Interviewer: The target is an acylphosphatase from a Candidatus Aenigmatarchaeota archaeon: MEGKESTIKAGYEKTRAHVVITGRVQGVFFRSTLRSKAKLYEIRGWTRNRQDGSVEALFEGDPDRVQKMITFCWEGPPGAEVDNVDVEYKKPRMDLTGFEIKH

The starting design is a minibinder of 77 residues: HLSEEEKRKAQEILDEMEKKLEEILDMLPTASDDELEKKVAKVKKEFEEAGGKKLEELWKNFEANYEYQKKLVEMAR

Predicted complex (target, then binder):
């Protein structure tokens, strides 16, 4: 009983987060690193460079793994200098099948 | 300081470098070390033919990020 209930509870909770990362964050392989980490954490979504110099992303998956993605956004890949990470949580849609770099 | 045309050109080069890095990382599950080394060397040659001194700095960043991301992908196993 308890094992079945725990499994059911774990299966319902998902997080969807839209993030905008500012700083010296373009030209440092941020998008490809996010894709590699998304594969590791089974995160669905996308990432892109914005014209204002920021990196934008959408993460959807298990809450603890989405939090790991957001924590990484604050650290950044080698060469990045992250000034801020703006996070907006959204209602999960579960309409994505992978993690895409948008060009 | 760079002109707007020079900024656009630099961004195009960086976008292409990131695209090539994606290709190499996608090879990791199935490629031998020899195949990976050949692909990295081919990518380097392509950018050396395009480049100048600024491309040397971009290439160093490419290599650092490749080694970092390769470790991430290997840890996923």
């Amino acid at each position: 009983m308890e094992g079945k209930e725990s499994t059911i509870k774990a299966g319902y909770e998902k997080t969807r987060a839209h993030v905008v990362i500012t700083g010296r964050v373009q030209g440092v392989f941020f998008r490809s690193t996010l894709r590699s980490k998304a594969k590791l954490y089974e995160i669905r979504g996308w990432t892109r460079n914005r014209q204002d110099g920021s990196v934008e992303a959408l993460f959807e998956g298990d809450p603890d793994r989405v939090q790991k993605m957001i924590t990484f956004c604050w650290e950044g890949p080698p060469g990045a200098e992250v000034d801020n990470v703006d996070v907006e949580y959204k209602k999960p849609r579960m309409d994505l099948t992978g993690f895409e770099i948008k060009h | 300081h760079l002109s707007e045309e020079e900024k656009r050109k630099a961004q195009e080069i960086l976008d292409e470098m990131e695209k090539k890095l994606e290709e190499i990382l996608d090879m990791l599950p199935t490629a031998s070390d020899d195949e990976l080394e050949k692909k990295v060397a081919k990518v380097k040659k392509e950018f050396e033919e395009a480049g100048g001194k600024k491309l040397e700095e971009l290439w160093k960043n490419f290599e650092a990020n490749y080694e970092y991301q390769k470790k991430l992908v290997e840890m996923a196993r």

Where do they meet?

Designer: The binder's first and third helices lie against a target loop carrying Gly27, Val28 and Phe29, and the helix that follows it. That target helix offers polar Ser32, Thr33 and Ser36, and positively charged Arg31, Arg35, Lys37 and Lys39. All structures and binding outcomes here are computed predictions, not laboratory measurements.

Interviewer: The starting design is our baseline. The first trial changes binder Phe62 to Leu and Tyr68 to Trp. What happens?

Designer: Phe62 rests against target Phe29, and Tyr68 against target Thr33, Phe72 and Pro78. The pair is predicted to be deleterious, so the baseline stays. The binder's placement becomes too uncertain to read contacts from, and neither replacement can be blamed alone.

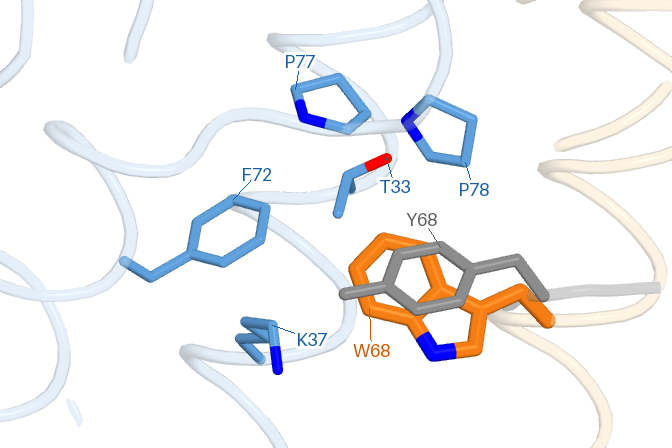
Binder Tyr68 to Trp near target Thr33, Phe72 and Pro78, with the old side chain gray, the new one orange and target residues blue. Only one of the repeated predictions is pictured each time, with dashes for its possible hydrogen bonds; only those that persist from model to model count as bonds in the text.

Interviewer: What about Pro29 to Glu, in a binder loop?

Designer: The proline has no lasting contact with the target. The modelled interface improves greatly, and this becomes the baseline. Glu29 forms a salt bridge with target Lys39, so charge pairing probably helps. The first helix's contacts also shift: binder Glu22 and Leu25 gain target Phe29, and Glu22 pairs with target Arg31, while binder Leu14, Asp15 and Met17 lose contacts.

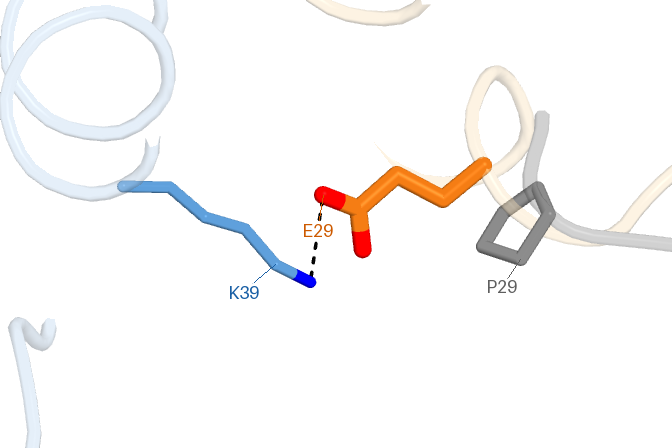
Binder Pro29 to Glu beside target Lys39, with the old binder laid onto the new pose.

Interviewer: And binder Leu72 to Gln with Met75 to Trp?

Designer: On the third helix, Leu72 lies against target Ser36 and Met75 grazes target Leu40. The pair is predicted to be neutral and is not kept. Gln72 only brushes target Lys37, Trp75 finds no steady partner, and binder Gln69 loses its hydrogen bond to target Ser36. This edge may contribute little.

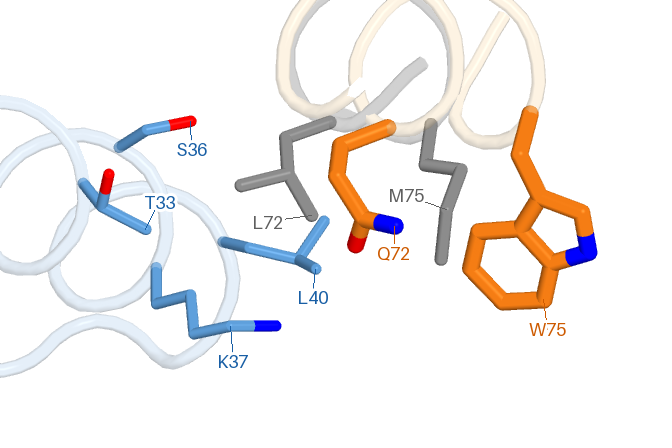
Binder Leu72 to Gln and Met75 to Trp near target Ser36, Lys37 and Leu40.

Interviewer: How does binder Leu21 to Val fare with Ala31 to Met?

Designer: Leu21, on the first helix, touches target Phe29, while Ala31 sits in a loop with no regular target contact. The variant comes out behind in the prediction. Val21 still meets the ring and Met31 stays unengaged, but binder Leu58 loses target Gly27. That loss may matter, though either replacement could be responsible.

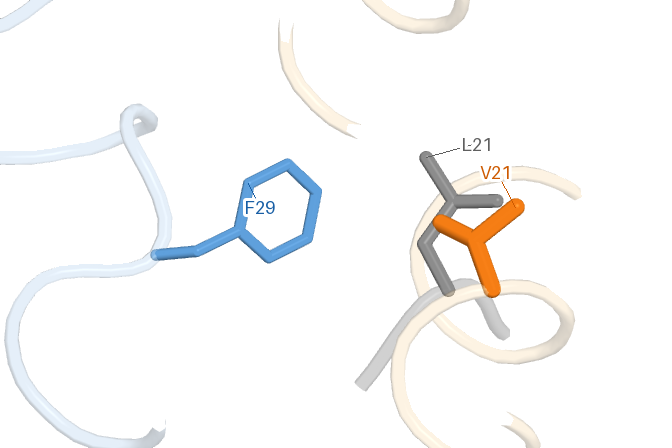
Binder Leu21 to Val beside target Phe29.

Interviewer: What if binder Leu58 itself changes to Met?

Designer: From the third helix, Leu58 covers target Gly27 and Phe29. The replacement is predicted to destabilize the complex. Methionine only skims target Phe29, suggesting that branched leucine fills this spot better than a flexible, unbranched chain.

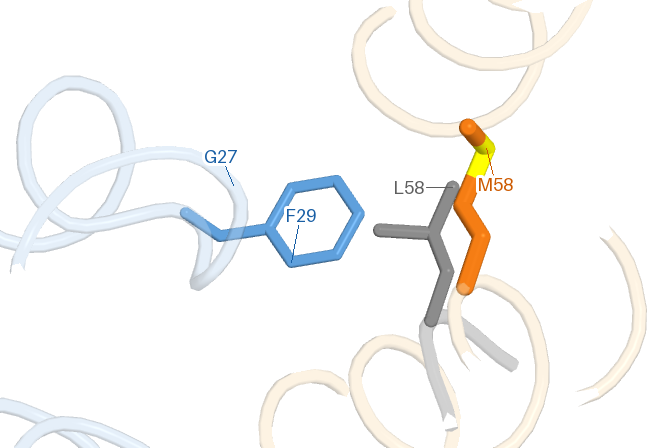
Binder Leu58 to Met near target Gly27 and Phe29.

Interviewer: And binder Leu58 to Trp, starting from those same contacts?

Designer: That is inferior by the score. Tryptophan makes no sustained target contact, and the first helix reverts to its starting pattern, with binder Glu22 and Leu25 leaving target Phe29. The bulky ring probably cannot sit where leucine does.

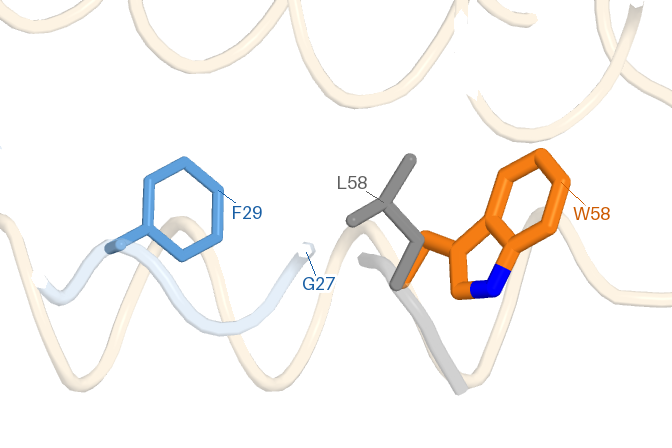
Binder Leu58 to Trp near target Gly27 and Phe29.

Interviewer: A turn along that helix, what does binder Asn61 to Ile do?

Designer: Asn61 hydrogen-bonds to the backbone of target Gly27 and nestles against target Val28 and Phe29. The modelled interface deteriorates sharply. Isoleucine retains only target Phe29, which binder Glu22 and Leu25 lose, although binder Gln69 and Ala76 gain contacts. A hydrocarbon side chain cannot supply the hydrogen bond, a likely anchor.

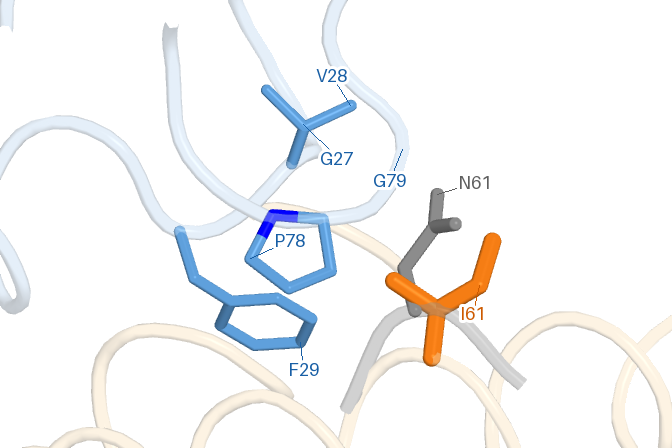
Binder Asn61 to Ile near target Gly27, Val28 and Phe29.

Interviewer: What comes of binder Leu21 to Ala with Glu22 to Met?

Designer: Both old residues touch target Phe29, and Glu22 also has a salt bridge with target Arg31. The pair is predicted to be beneficial and joins the baseline. Ala21 keeps the ring contact, while Met22 gives up the bridge and lies against target Phe29 and Ile101. A small residue beside a long nonpolar one may fit the ring better, but their contributions cannot be separated.

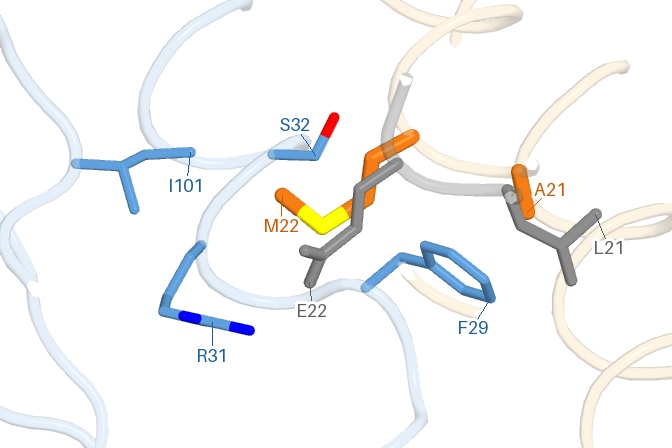
Binder Leu21 to Ala and Glu22 to Met near target Phe29, Arg31 and Ile101.

Interviewer: How about binder Leu25 to Gln with Asn61 to Phe?

Designer: Leu25 leans on target Phe29 from the first helix, and Asn61 holds the target loop through Gly27. Together the replacements are predicted to destabilize the complex. Gln25 hydrogen-bonds to target Ser32, and Phe61 spreads across target Arg24, Val28, Phe29 and Gly79. These gains apparently cannot repay losing the bond to target Gly27, binder Met22's hold on target Phe29, and binder Glu29's salt bridge.

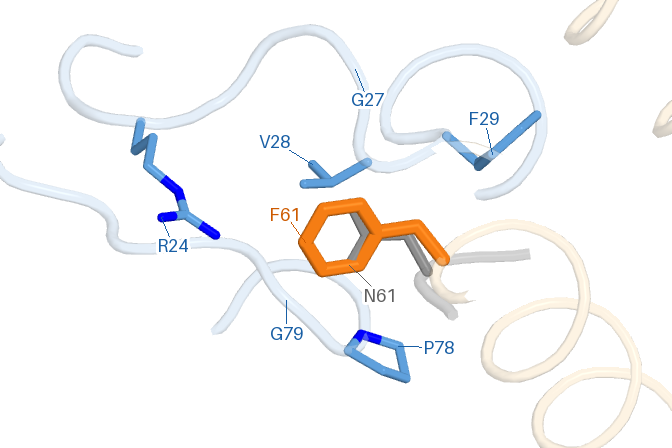
Binder Asn61 to Phe near target Arg24, Val28, Phe29 and Gly79.

Interviewer: What does binder Leu58 to Arg give?

Designer: Leucine still covers target Gly27 and Phe29 in this baseline. Arginine comes out behind in the prediction. It touches the same residues, but binder Asn65 loses its hydrogen bonds to the backbone of target Val28 and Pro78. As with methionine and tryptophan, the shape probably fits less well, and here a charge also lands beside a nonpolar ring.

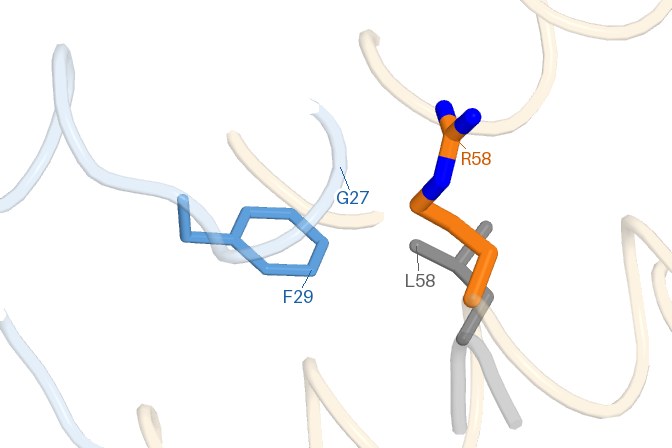
Binder Leu58 to Arg near target Gly27 and Phe29.

Interviewer: And Asp26 to Trp, on the binder's first helix?

Designer: Asp26 forms a salt bridge with target Arg35. The replacement is predicted to be deleterious. Tryptophan lies against that arginine, but contact without a complementary charge seems a poor exchange.

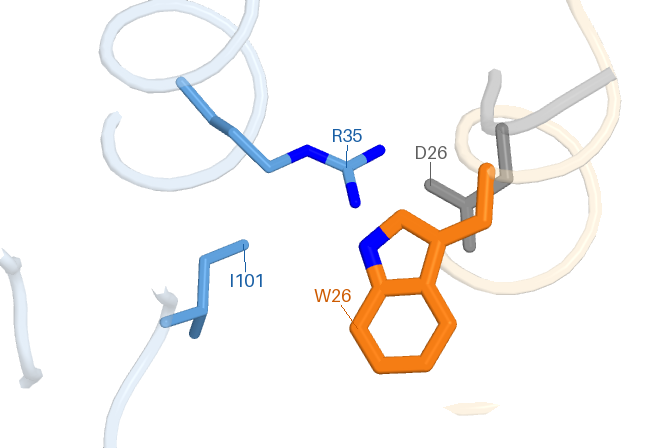
Binder Asp26 to Trp near target Arg35 and Ile101.

Interviewer: What happens with binder Asn61 to Pro?

Designer: The asparagine engages target Gly27, Val28 and Phe29. Proline is far inferior by the score, and no reliable arrangement of the complex emerges. It lacks the side-chain amide and tends to disrupt helices, and either could contribute.

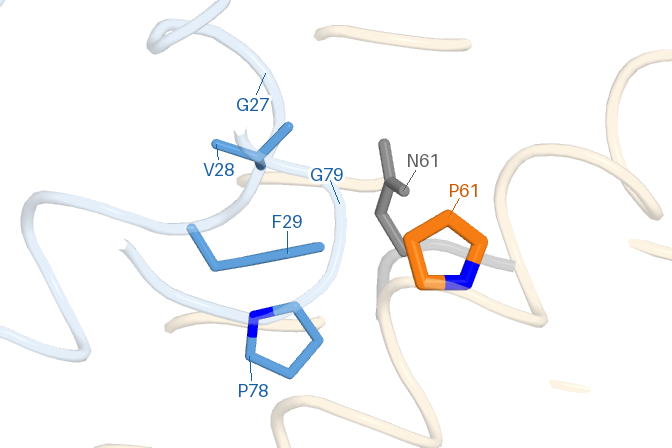
Binder Asn61 to Pro near target Gly27, Val28 and Phe29.

Interviewer: And binder Asn61 to Met, against that same target loop?

Designer: The modelled interface deteriorates. Methionine reaches target Val28 and Gly79 but makes no hydrogen bond to target Gly27. Isoleucine, phenylalanine and proline cannot offer that side-chain bond either, which points to a need for asparagine's polar tip.

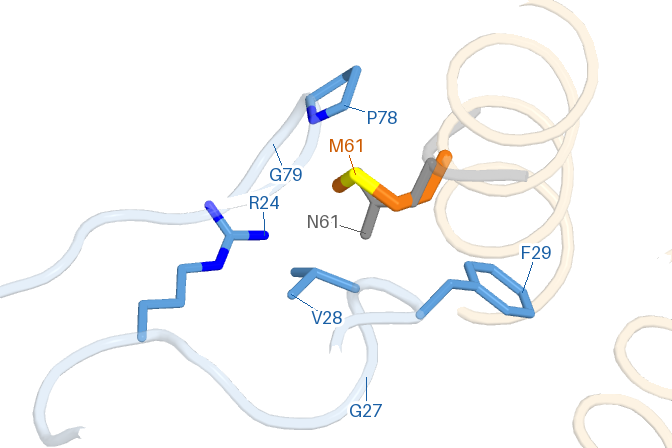
Binder Asn61 to Met near target Gly27, Val28 and Gly79.

Interviewer: How does Glu18 to Asp fare on the binder's first helix?

Designer: Glu18 makes a salt bridge with target Arg31. The replacement is predicted to destabilize the complex. Aspartate keeps the bridge, so the contacts do not explain the result. Its shorter reach might strain the pairing.

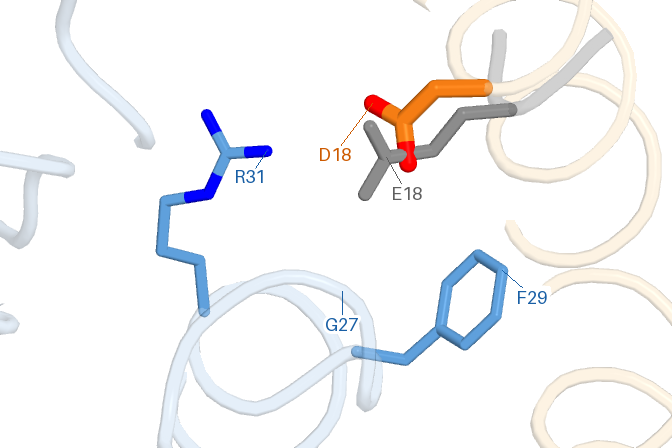
Binder Glu18 to Asp near target Phe29 and Arg31.

Interviewer: What about binder Met75 to Ile?

Designer: Met75 has only a glancing contact with target Leu40. The trial comes out about level in the prediction, so methionine stays. Isoleucine sits more fully against that leucine, but extra contact at this edge appears to add little.

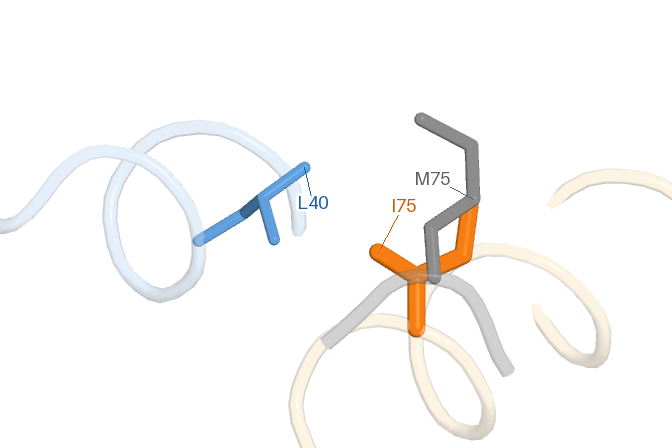
Binder Met75 to Ile beside target Leu40.

Interviewer: And binder Leu25 to Tyr?

Designer: Leu25 is among the residues surrounding target Phe29. The replacement is predicted to be strongly deleterious. Tyrosine meets target Ser32 instead, binder Met22 leaves the target ring, and binder Gln69 loses its hydrogen bond to that serine. Contacts shift toward the start of the first helix, as with glutamine here, so leucine may help set how that helix sits.

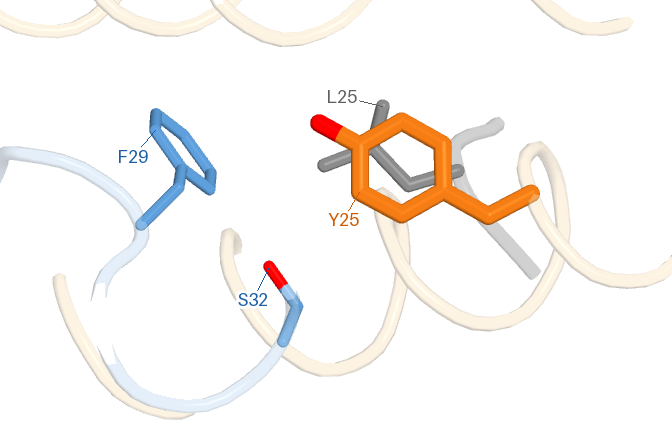
Binder Leu25 to Tyr near target Phe29 and Ser32.

Interviewer: What does Asn65 to Asp do on the binder's third helix?

Designer: Asn65 touches target Phe29 and hydrogen-bonds to target Thr33 and the backbone of target Val28 and Pro78. Aspartate comes out ahead in the prediction and enters the baseline. It keeps the first two contacts but loses the backbone bonds, while binder Glu18 gains target Phe29. Negative charge may suit this positively charged site, though the contacts alone do not explain the gain.

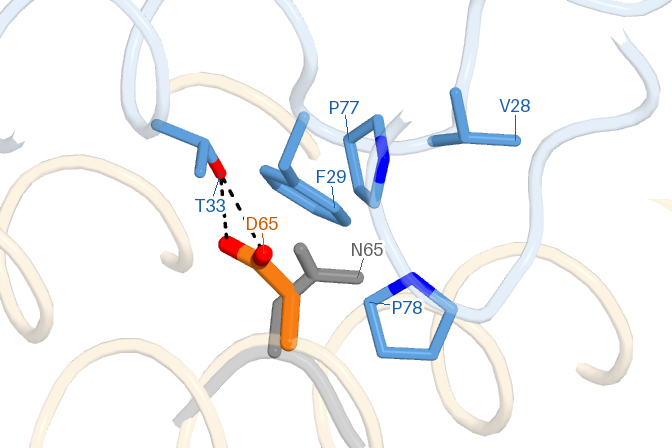
Binder Asn65 to Asp near target Val28, Phe29, Thr33 and Pro78.

Interviewer: How about binder Ala21 to Leu with Met27 to Ser?

Designer: Ala21 touches target Phe29, and Met27, on the same helix, has no steady target partner. The modelled interface deteriorates greatly. Leu21 still meets the ring and Ser27 stays unengaged, so the contacts offer no clear cause. Leucine might crowd the ring now that binder Met22 is present, or serine might weaken the helix.

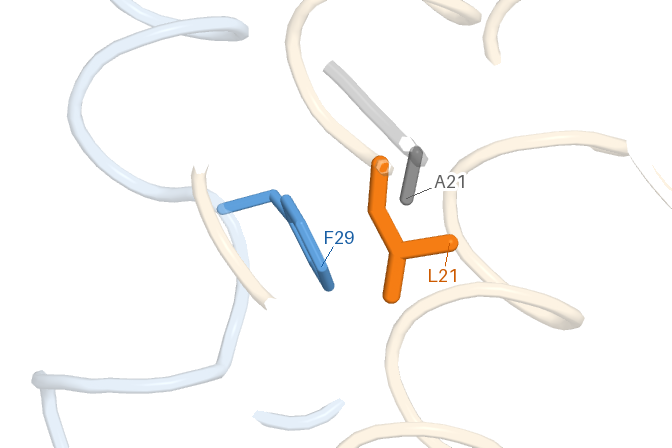
Binder Ala21 to Leu beside target Phe29.

Interviewer: And binder Glu18 to Asp with Leu72 to Thr?

Designer: Glu18 now lies against target Phe29 while pairing with target Arg31, and Leu72 rests on target Lys37. The variant comes out far behind in the prediction, with no dependable placement on the target. Asp18 is unfavorable alone in an earlier baseline and probably contributes, but the share due to Thr72 is unknown.

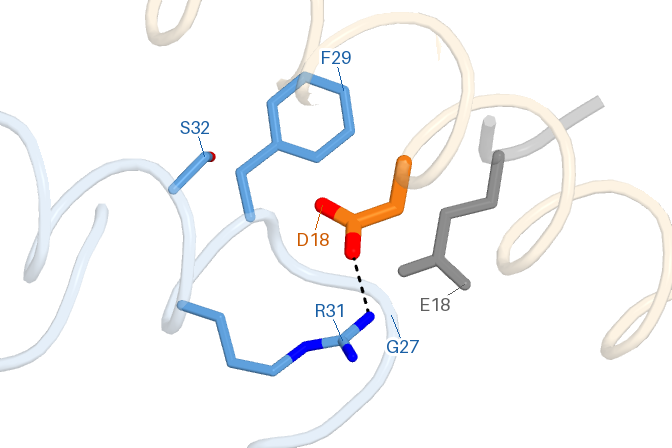
Binder Glu18 to Asp near target Phe29, Arg31 and Ser32.

Interviewer: Which design is best overall?

Designer: The one carrying Pro29 to Glu, Leu21 to Ala, Glu22 to Met and Asn65 to Asp. It is far superior to the start by the score, and its interface is predicted with confidence. Its sequence is: HLSEEEKRKAQEILDEMEKKAMEILDMLETASDDELEKKVAKVKKEFEEAGGKKLEELWKNFEADYEYQKKLVEMAR

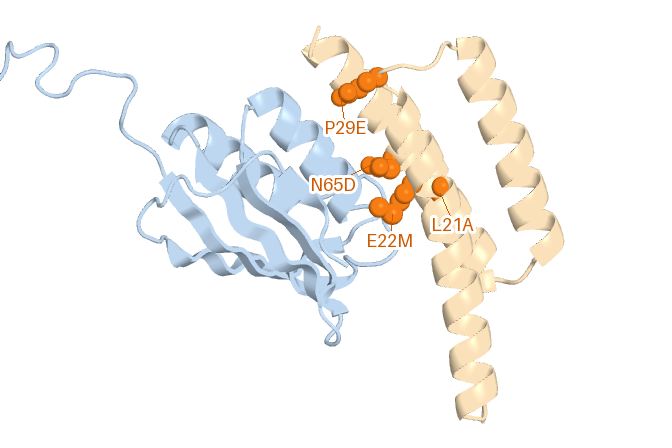
The whole final complex, with the target pale blue, the binder pale orange and side chains that differ from the start as orange spheres.

Interviewer: What does this target want from a binder?

Designer: The predictions favor a close fit around target Phe29, made by small Ala21, nonpolar Met22, Leu25 and Leu58, and aromatic Phe62 on the binder. Beside them, they favor binder Asn61 for its hydrogen bond to the backbone of target Gly27, and Asp65 facing target Thr33. They also favor acidic side chains with enough reach: binder Glu18, Asp26 and Glu29 pair with target Arg31, Arg35 and Lys39, respectively.

The best model also keeps binder Tyr68 against target Thr33, Phe72 and Pro78, and binder Gln69 hydrogen-bonded to target Ser32, Thr33 and Ser36, though neither is varied alone. Binder position 75 appears tolerant. The predictions disfavor shortening binder Glu18, putting longer, bulkier or polar residues in place of Leu25 or Leu58, and trading Asn61's hydrogen bond or Asp26's salt bridge for nonpolar bulk.